The target was the bacterial universal stress protein UspA.

Target sequence: MTILVAYAPRPEGQAALDKGIEIARSRKERLVVVNAGPGGSKDDASLAEVADVERVEALLAASGLEAEFKQFVRGASAVSEIEALIDSLHISLLVIGLRKRTAVGKLIMGSVAQDILLSVSCPVLAVKAG

Starting nanobody (numbered sequentially along the chain, as is the target): EVQLVESGGGLVQPGGSLRLSCAASGYSISFLVMGWYRQAPGKGREFVAAIWNDGYINYADSVKGRFTISRDNSKNTVYLQMNSLRAEDTAVYYCAAEDLRYPSPLYWGQGTQVTVSS

In silico complex, binder last:
């Protein structure tokens, strides 16, 4: 069984990663961490830069898990890449992060998280950054 | 931010032992994942051992049974006891720290040289 974490270098992405590690360790399951986006802009804050990749890979090396980090920057949306991984890796659980609610009533669910929940077929665990 | 200073490296014969220390400042190690990494000449940096904030410990297969990581929160220091040293353990050893609560930088020390030769 494999757990998939949708990671971005933001507090909610880190929360999803931390929870994914916890669950995979507790259940002795494989962990895959994915960071993906179409790559149309070099300033896309959802894509991991070299320092973020190094940090995540160091954390996974330290985790004791059978784990890997995958980054895809090849024109496809994050949702499309996640759907393909769910199919190819037989993912049992997808872990995503949600932004916390703002004081002005803004919804806590970003467009990528919303698209994931509407389109993926496996169980999804949504983790809020604290 | 976290500042890390490694010490305890040196020259040792095969089969010998060394104890490395990593003194941290600027932040309590009780909240961090603390790790040791090493880099031999012409090679990439590789994982050696880690101790997590909850006490979980993991070792690379190449050092399991020979190396022991530990910490002393009162001294804000992490240790690596290296026994049964081999020539292939020769490397610069780096202490690293990571805070899981934030997408914080991965913090590195400057390294300490360990040389195992006859």
């Amino acid at each position: 069984m494999t757990i998939l974490v949708a990671y971005a270098p933001r507090p909610e992405g880190q929360a999803a990663l931390d929870k994914g590690i916890e669950i995979a360790r507790s259940r002795k399951e494989r962990l895959v961490v994915v960071n993906a986006g179409p790559g149309g802009s070099k300033d896309d804050a959802s894509l991991a830069e070299v320092a973020d990749v190094e940090r995540v890979e160091a954390l996974l090396a330290a985790s004791g898990l059978e784990a890997e980090f995958k980054q895809f920057v090849r024109g496809a949306s994050a949702v499309s890449e996640i759907e393909a991984l769910i199919d190819s890796l037989h993912i049992s659980l997808l872990v995503i992060g949600l932004r916390k609610r703002t004081a002005v009533g803004k919804l806590i669910m970003g467009s990528v998280a919303q698209d994931i929940l509407l389109s993926v077929s496996c169980p999804v665990l949504a983790v809020k950054a604290g | 931010e976290v500042q890390l200073v490694e010490s305890g490296g040196g020259l040792v014969q095969p089969g010998g032992s060394l104890r490395l220390s990593c003194a941290a400042s600027g932040y309590s190690i009780s909240f961090l994942v603390m790790g040791w990494y090493r880099q031999a000449p012409g090679k990439g940096r590789e994982f050696v051992a880690a101790i997590w904030n909850d006490g979980y410990i993991n070792y690379a297969d190449s050092v399991k049974g020979r190396f022991t990581i530990s910490r002393d929160n009162s001294k804000n220091t992490v240790y690596l006891q290296m026994n049964s040293l081999r020539a292939e353990d020769t490397a610069v050893y780096y202490c690293a720290a990571e805070d899981l609560r934030y997408p914080s930088p991965l913090y590195w020390g400057q390294g300490t040289q360990v040389t195992v030769s006859s």

All structures and binding outcomes below were computed, and none was measured.

## Mutant 1

The p.Tyr56Leu/p.Tyr102Arg/p.Ser104Asn mutant was predicted to come out far behind the parent, the starting design. In CDR2, Tyr56 had rested against target Arg25 and hydrogen-bonded to the target backbone at Ser63. In CDR3, Tyr102 had grazed target Gln14 and Arg55, and the Ser104 backbone had bonded to that arginine. No reliable pose emerged. Leucine lacks tyrosine's hydroxyl and Arg102 could repel target Arg55, but the effects could not be separated.

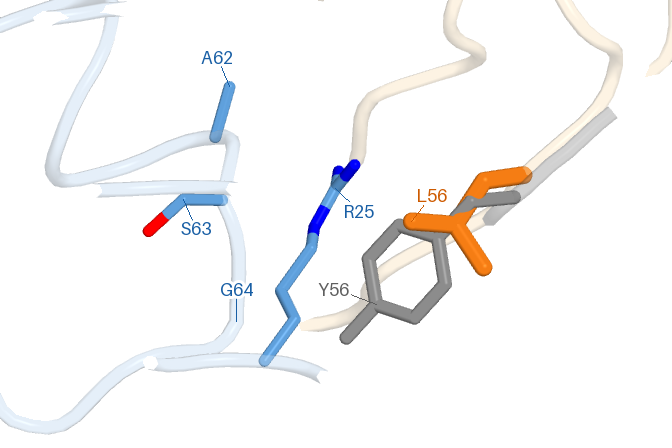
Close-up of p.Tyr56Leu near target Arg25, Ser63 and Gly64, with the old side chain gray, the new one orange and target residues blue. In every panel, a dashed line is a polar contact in that particular model; the text goes by what most predictions agree on, which may be fewer bonds.

## Mutant 2

Versus the parent, p.Asn58Arg/p.Tyr102Pro was modelled as a much weaker binder. Asn58 of CDR2 had lain against Gly64, in a target loop just beyond a helix, whereas Tyr102 had been peripheral. The mutant could not be placed with confidence. Arginine may have been too long for this close approach, or proline may have distorted CDR3.

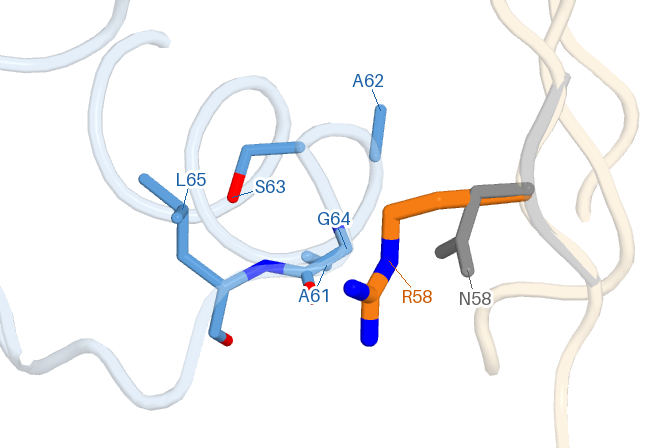
The p.Asn58Arg edit on the parent's pose, near target Ala62, Ser63 and Gly64.

## Mutant 3

With p.Asn58Ser engineered into the binder, the target was expected to find it a tighter partner. Position 58 exchanged its packing on target Gly64 for a hydrogen bond to the target backbone at Ala62. Carbonyls at the end of a helix often lack partners, and a short hydroxyl side chain plausibly reached one without crowding it. This mutant became the parent.

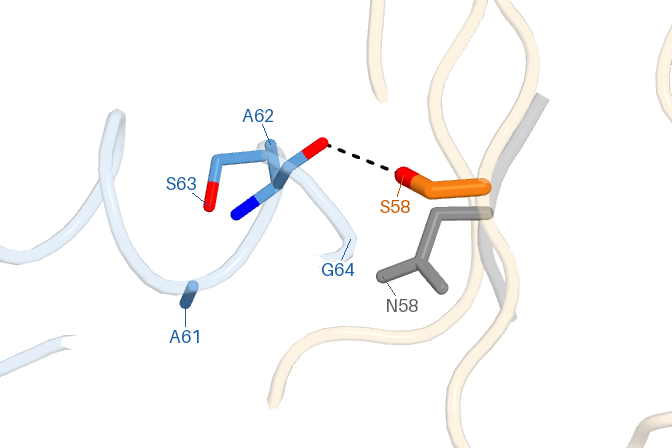
The p.Asn58Ser edit beside target Ala61, Ala62, Ser63 and Gly64.

## Mutant 4

The p.Asp54Pro mutant was predicted to fall well short of the parent. Asp54 of CDR2 had only brushed target Arg25, yet its replacement left no dependable pose. So marginal a contact hardly explained the loss. Proline may have strained the turn between Trp52 and Tyr56, besides removing a negative charge near the arginine.

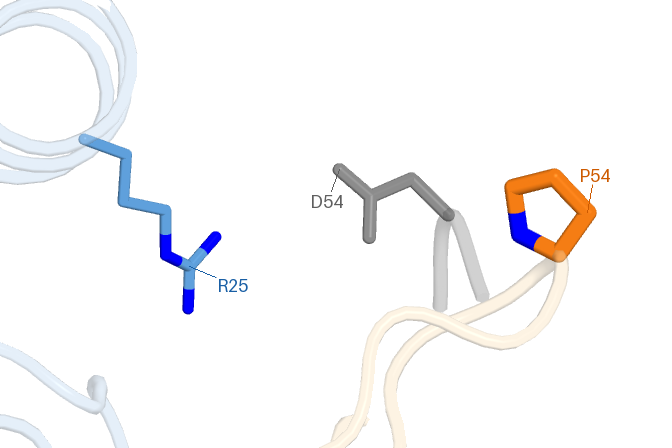
The p.Asp54Pro edit on the parent's pose, near target Arg25.

## Mutant 5

Against the parent, p.Ser58Asn/p.Ser104Gly was computed to bind far more weakly. It removed the serine that bonded to target Ala62 and altered the residue whose backbone bonded to target Arg55, and no convincing complex formed. Because Asn58 was a reversion, the mutant differed from the starting design only by Gly104, which implicated that edit. Glycine retains the backbone bonding groups but may have made the loop too flexible.

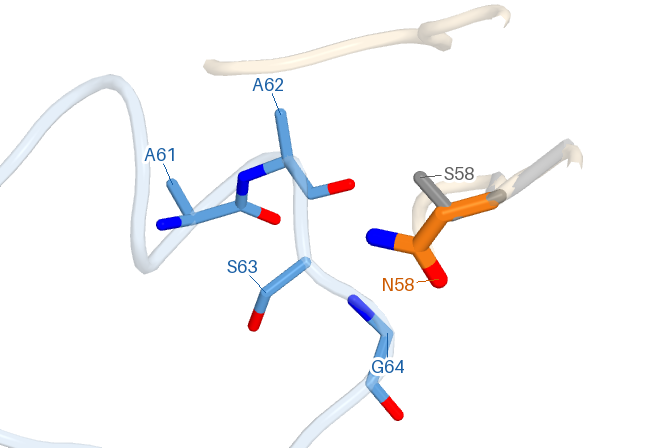
The p.Ser58Asn edit on the parent's pose, near target Ala62 and Gly64.

## Mutant 6

Carrying p.Trp52Lys/p.Tyr56Asp/p.Tyr102Asn, the binder was expected to be a far looser partner for the target. Trp52 of CDR2 had covered target Ile21, Arg25, Leu59, Ala62 and Ser63 and hydrogen-bonded to the Ala62 backbone. Tyr56 had lain along target Arg25, Ser63 and Gly64, while Tyr102 skimmed target Gln14. The binding mode became uncertain. Lysine is a poor substitute for an indole on a largely nonpolar patch beside an arginine, although its effect was not isolated.

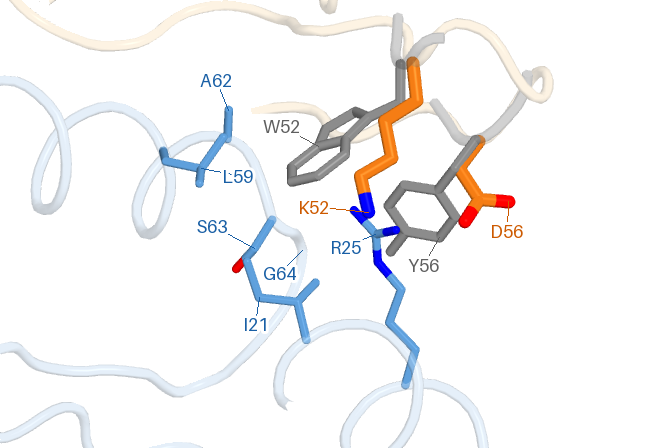
The p.Trp52Lys/p.Tyr56Asp edits on the parent's pose, with target Ile21, Arg25, Leu59, Ala62 and Ser63.

## Mutant 7

The p.Ile29Leu/p.Leu100Pro mutant was predicted to come out far ahead of the parent. Position 29, in CDR1, made no lasting target contact as either residue. In CDR3, Pro100 kept leucine's packing on target Leu59 and added a backbone hydrogen bond to target Gln14. Pro103 gained contact with that glutamine and left target Pro9, while Tyr56 lost its bond to target Ser63. Proline may have fixed the loop in a favorable shape, but an indirect contribution from Leu29 could not be excluded. Both edits were carried forward.

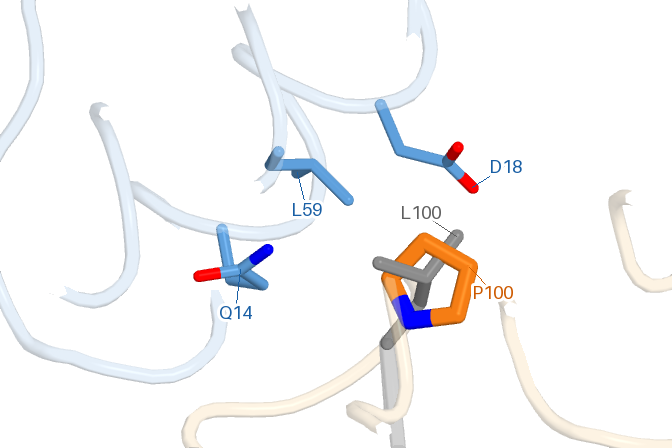
The p.Leu100Pro edit with target Gln14, Asp18 and Leu59.

## Mutant 8

Relative to the new parent, p.Ala50Tyr/p.Pro100Asn/p.Pro103Val was modelled as much the weaker binder. Ala50 of CDR2 had sat against target Ala62, Pro100 against target Gln14 and Leu59, and Pro103 against target Arg10, Pro11 and Gln14. No trustworthy pose was obtained. Tyrosine may have overfilled an alanine-sized space, and removing both prolines could have loosened CDR3.

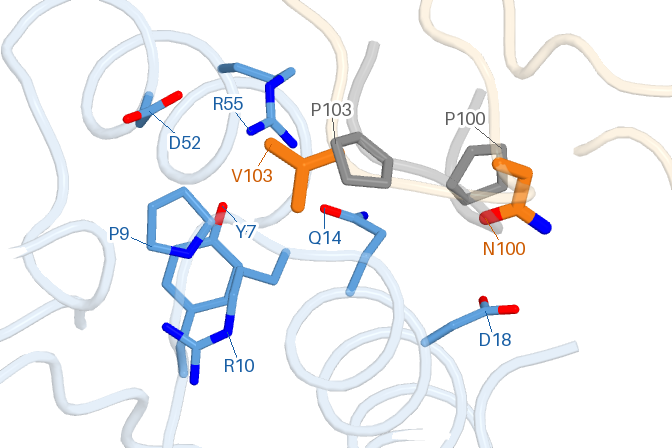
The p.Pro100Asn/p.Pro103Val edits on the parent's pose, near target Arg10, Gln14, Asp18 and Arg55.

## Mutant 9

With p.Glu98Asp/p.Tyr102Thr introduced, the target was expected to hold the binder far less tightly. In the parent, Glu98 of CDR3 had packed on target Leu59 and bonded to its backbone. Asp98 kept the packing and formed a salt bridge with target Arg55, to which the Thr102 backbone also bonded. Framework Tyr37 gained packing on target Ala58. However, Pro100 left target Leu59, and Pro103 shifted from target Pro11 and Gln14 to Pro9. The new polar bonds apparently did not compensate for the rearranged loop.

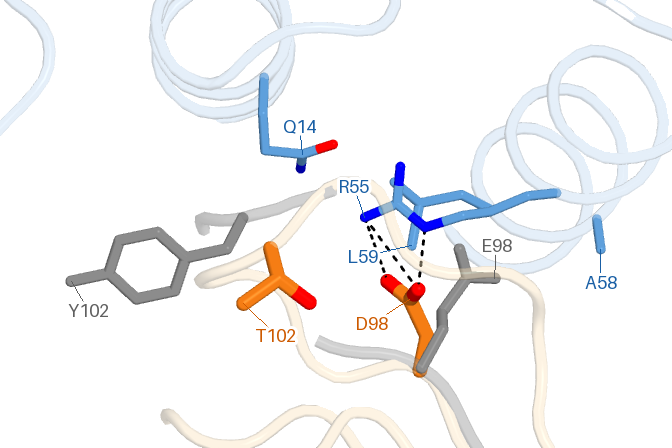
The p.Glu98Asp/p.Tyr102Thr edits with target Gln14, Arg55, Ala58 and Leu59.

## Mutant 10

On its own, p.Tyr102Gly was predicted to rank behind the parent. Tyrosine and glycine both made only glancing contact with target Gln14, so the contacts did not account for the decline. The added freedom of glycine may have carried a cost in this loop.

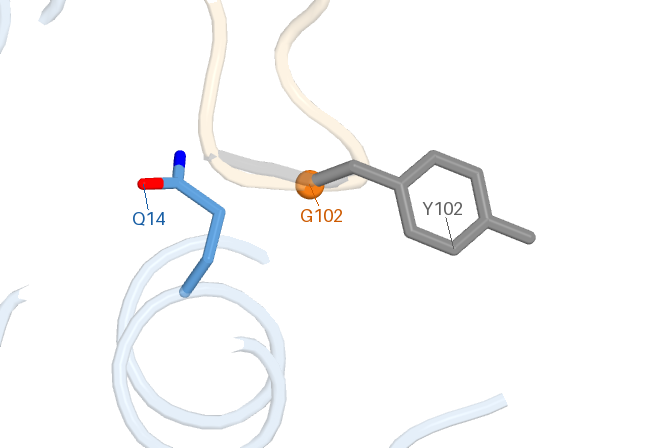
The p.Tyr102Gly edit near target Gln14.

## Mutant 11

Compared with the parent, p.Tyr56Arg/p.Pro103Ile was computed to be a far weaker binder. Tyr56 had packed on target Arg25, and Pro103 on target Arg10, Pro11 and Gln14. The mutant had no well-defined pose. Arg56 would have set like charges side by side, and the branched isoleucine lacked proline's backbone constraint, so either edit could have been responsible.

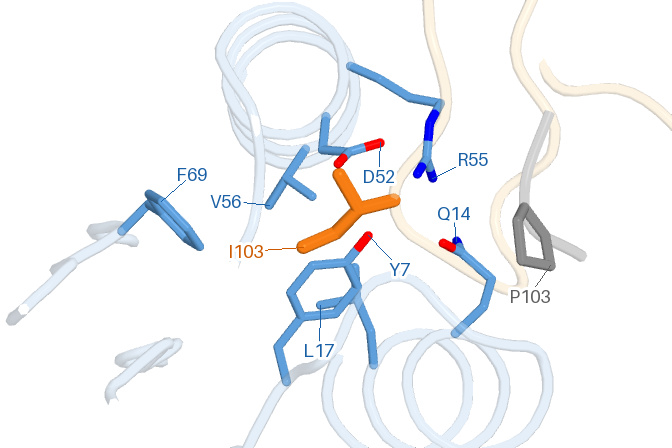
The p.Pro103Ile edit on the parent's pose, near target Tyr7, Gln14, Leu17 and Arg55.

## Mutant 12

The target was expected to find a binder bearing p.Ser104Gly/p.Leu106Tyr a much looser partner. Ser104 had bonded through its backbone to target Arg55, and Leu106 of CDR3 had lain on the target helix at Glu54, Arg55 and Ala58. No placement was reliable. Gly104 was already suspect from mutant 5, so little could be concluded about the bulkier Tyr106.

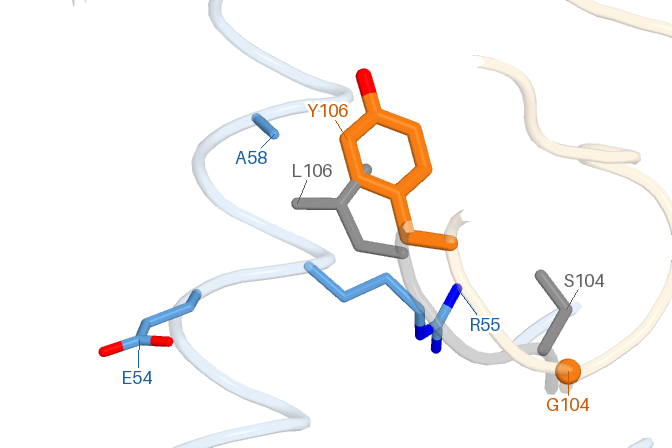
The p.Ser104Gly/p.Leu106Tyr edits with target Glu54, Arg55 and Ala58.

## Mutant 13

The single edit p.Pro100Asn was predicted to leave the binder far behind the parent. Pro100 had bonded to target Gln14 and packed on target Leu59, and with asparagine the pose could no longer be resolved. This edit could thus have sufficed to explain mutant 8. Since leucine had also supported a complex, the position seemed to prefer a nonpolar side chain as well as, perhaps, a rigid backbone.

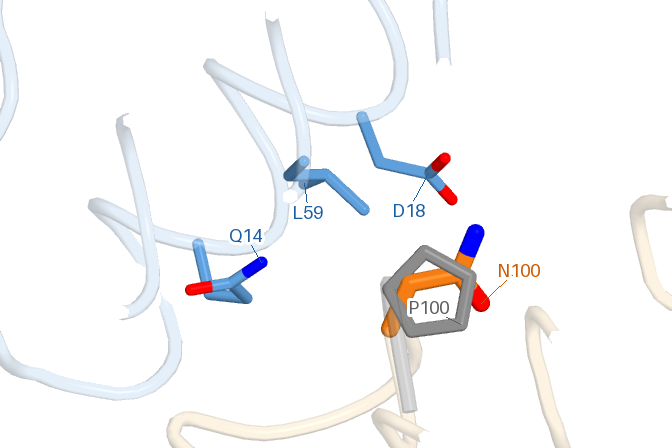
The p.Pro100Asn edit on the parent's pose, with target Gln14, Asp18 and Leu59.

## Mutant 14

Versus the parent, p.Asp99Glu/p.Tyr102Arg/p.Pro105Leu was modelled as a far poorer binder. All three CDR3 residues had been at the fringe of the interface, Asp99 and Tyr102 near target Gln14 and Pro105 near target Arg55. Their slight contacts did not explain why no credible pose remained. Altered loop shape or the positive charge at 102 may have been involved.

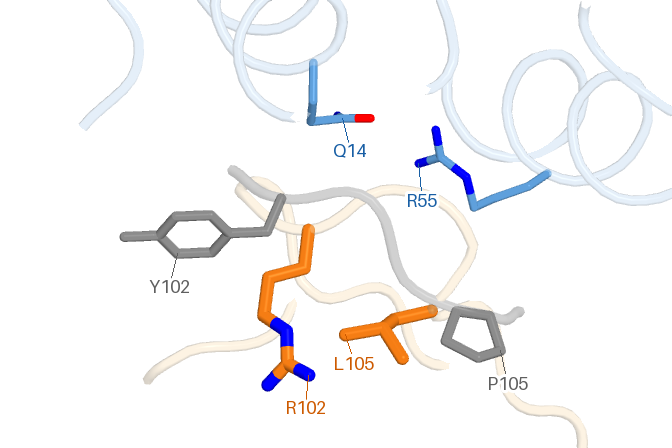
The p.Tyr102Arg/p.Pro105Leu edits near target Gln14 and Arg55.

## Mutant 15

With p.Pro100Gln/p.Tyr102Gln in place, the binder was expected to grip the target much more loosely. The edits replaced the proline that engaged target Gln14 and Leu59 and the tyrosine that grazed Gln14, and the binding mode was again undefined. This agreed with a polar amide being unsuitable at 100, although Gln102 may have contributed.

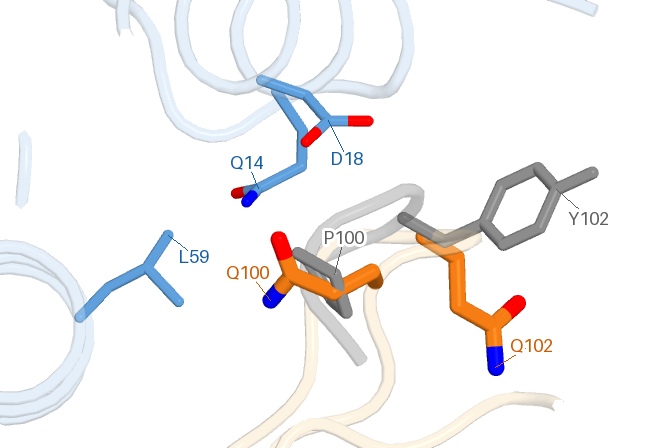
The p.Pro100Gln/p.Tyr102Gln edits on the parent's pose, with target Gln14, Asp18 and Leu59.

## Mutant 16

The p.Glu98Phe/p.Tyr102Gly/p.Pro105Ala mutant was predicted to come out ahead of the parent. Phe98 gave up glutamate's bond to the target Leu59 backbone and spread across target Arg55, Ala58 and Leu59. Gly102 had no persistent contact, and Ala105, like the proline, merely skimmed target Arg55. Ser104 now packed on and hydrogen-bonded to target Gln14, and Tyr37 gained packing on target Ala58. Pro100 lost its contacts with target Gln14 and Leu59, and Pro103 left target Arg10.

An aromatic ring suits a surface formed by alanine, leucine and an arginine stalk. Since Gly102 alone had been unfavorable, the gain probably came from Phe98, Ala105 or the combination. All three edits were kept.

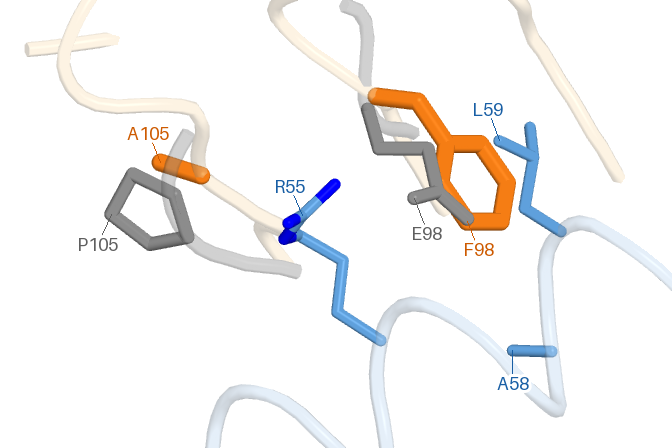
The p.Glu98Phe/p.Pro105Ala edits with target Arg55, Ala58 and Leu59.

## Final design and target preferences

The best design was mutant 16, which carried p.Ile29Leu/p.Asn58Ser/p.Glu98Phe/p.Leu100Pro/p.Tyr102Gly/p.Pro105Ala. It had a confidently modelled interface and was predicted to bind far better than the starting design.

Final sequence: EVQLVESGGGLVQPGGSLRLSCAASGYSLSFLVMGWYRQAPGKGREFVAAIWNDGYISYADSVKGRFTISRDNSKNTVYLQMNSLRAEDTAVYYCAAFDPRGPSALYWGQGTQVTVSS

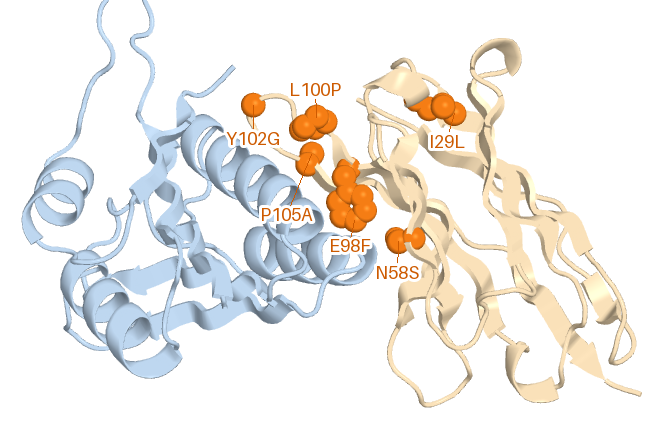
The whole final complex, with the target pale blue, the binder pale orange and side chains that differ from the start as orange spheres.

The predictions favored nonpolar cover of the target helix from Arg55 to Ser63, with hydrogen bonds to its backbone. On the binder, Trp52 supplied a broad ring over target Ile21, Arg25, Leu59 and Ala62, and Tyr56 a ring against target Arg25. Framework Phe47 and the small Ala50 met target Ala62, while Tyr37 bonded to and packed on target Ala58. These residues were never varied alone, so their case rested mainly on contacts. At binder position 58, a single edit supported short, hydroxyl-bearing serine over asparagine.

In CDR3, the predictions favored aromatic Phe98 over target Arg55, Ala58 and Leu59, at least alongside Gly102 and Ala105. They also favored serine at 104 for target Gln14, and kept leucine at 106 against target Arg55. Proline at 100 persisted, perhaps to shape the loop, as it had no steady final contact.

The predictions argued most directly against proline at binder position 54, asparagine at 100, glycine at 104 and an unaccompanied glycine at 102. Bulky side chains at 50 or 58, positive charges near target Arg25 or Arg55, and replacements of Pro103 were also suspect, but appeared only in combinations. A new salt bridge did not guarantee better predicted binding, and residues that scarcely touched the target were not necessarily free to change.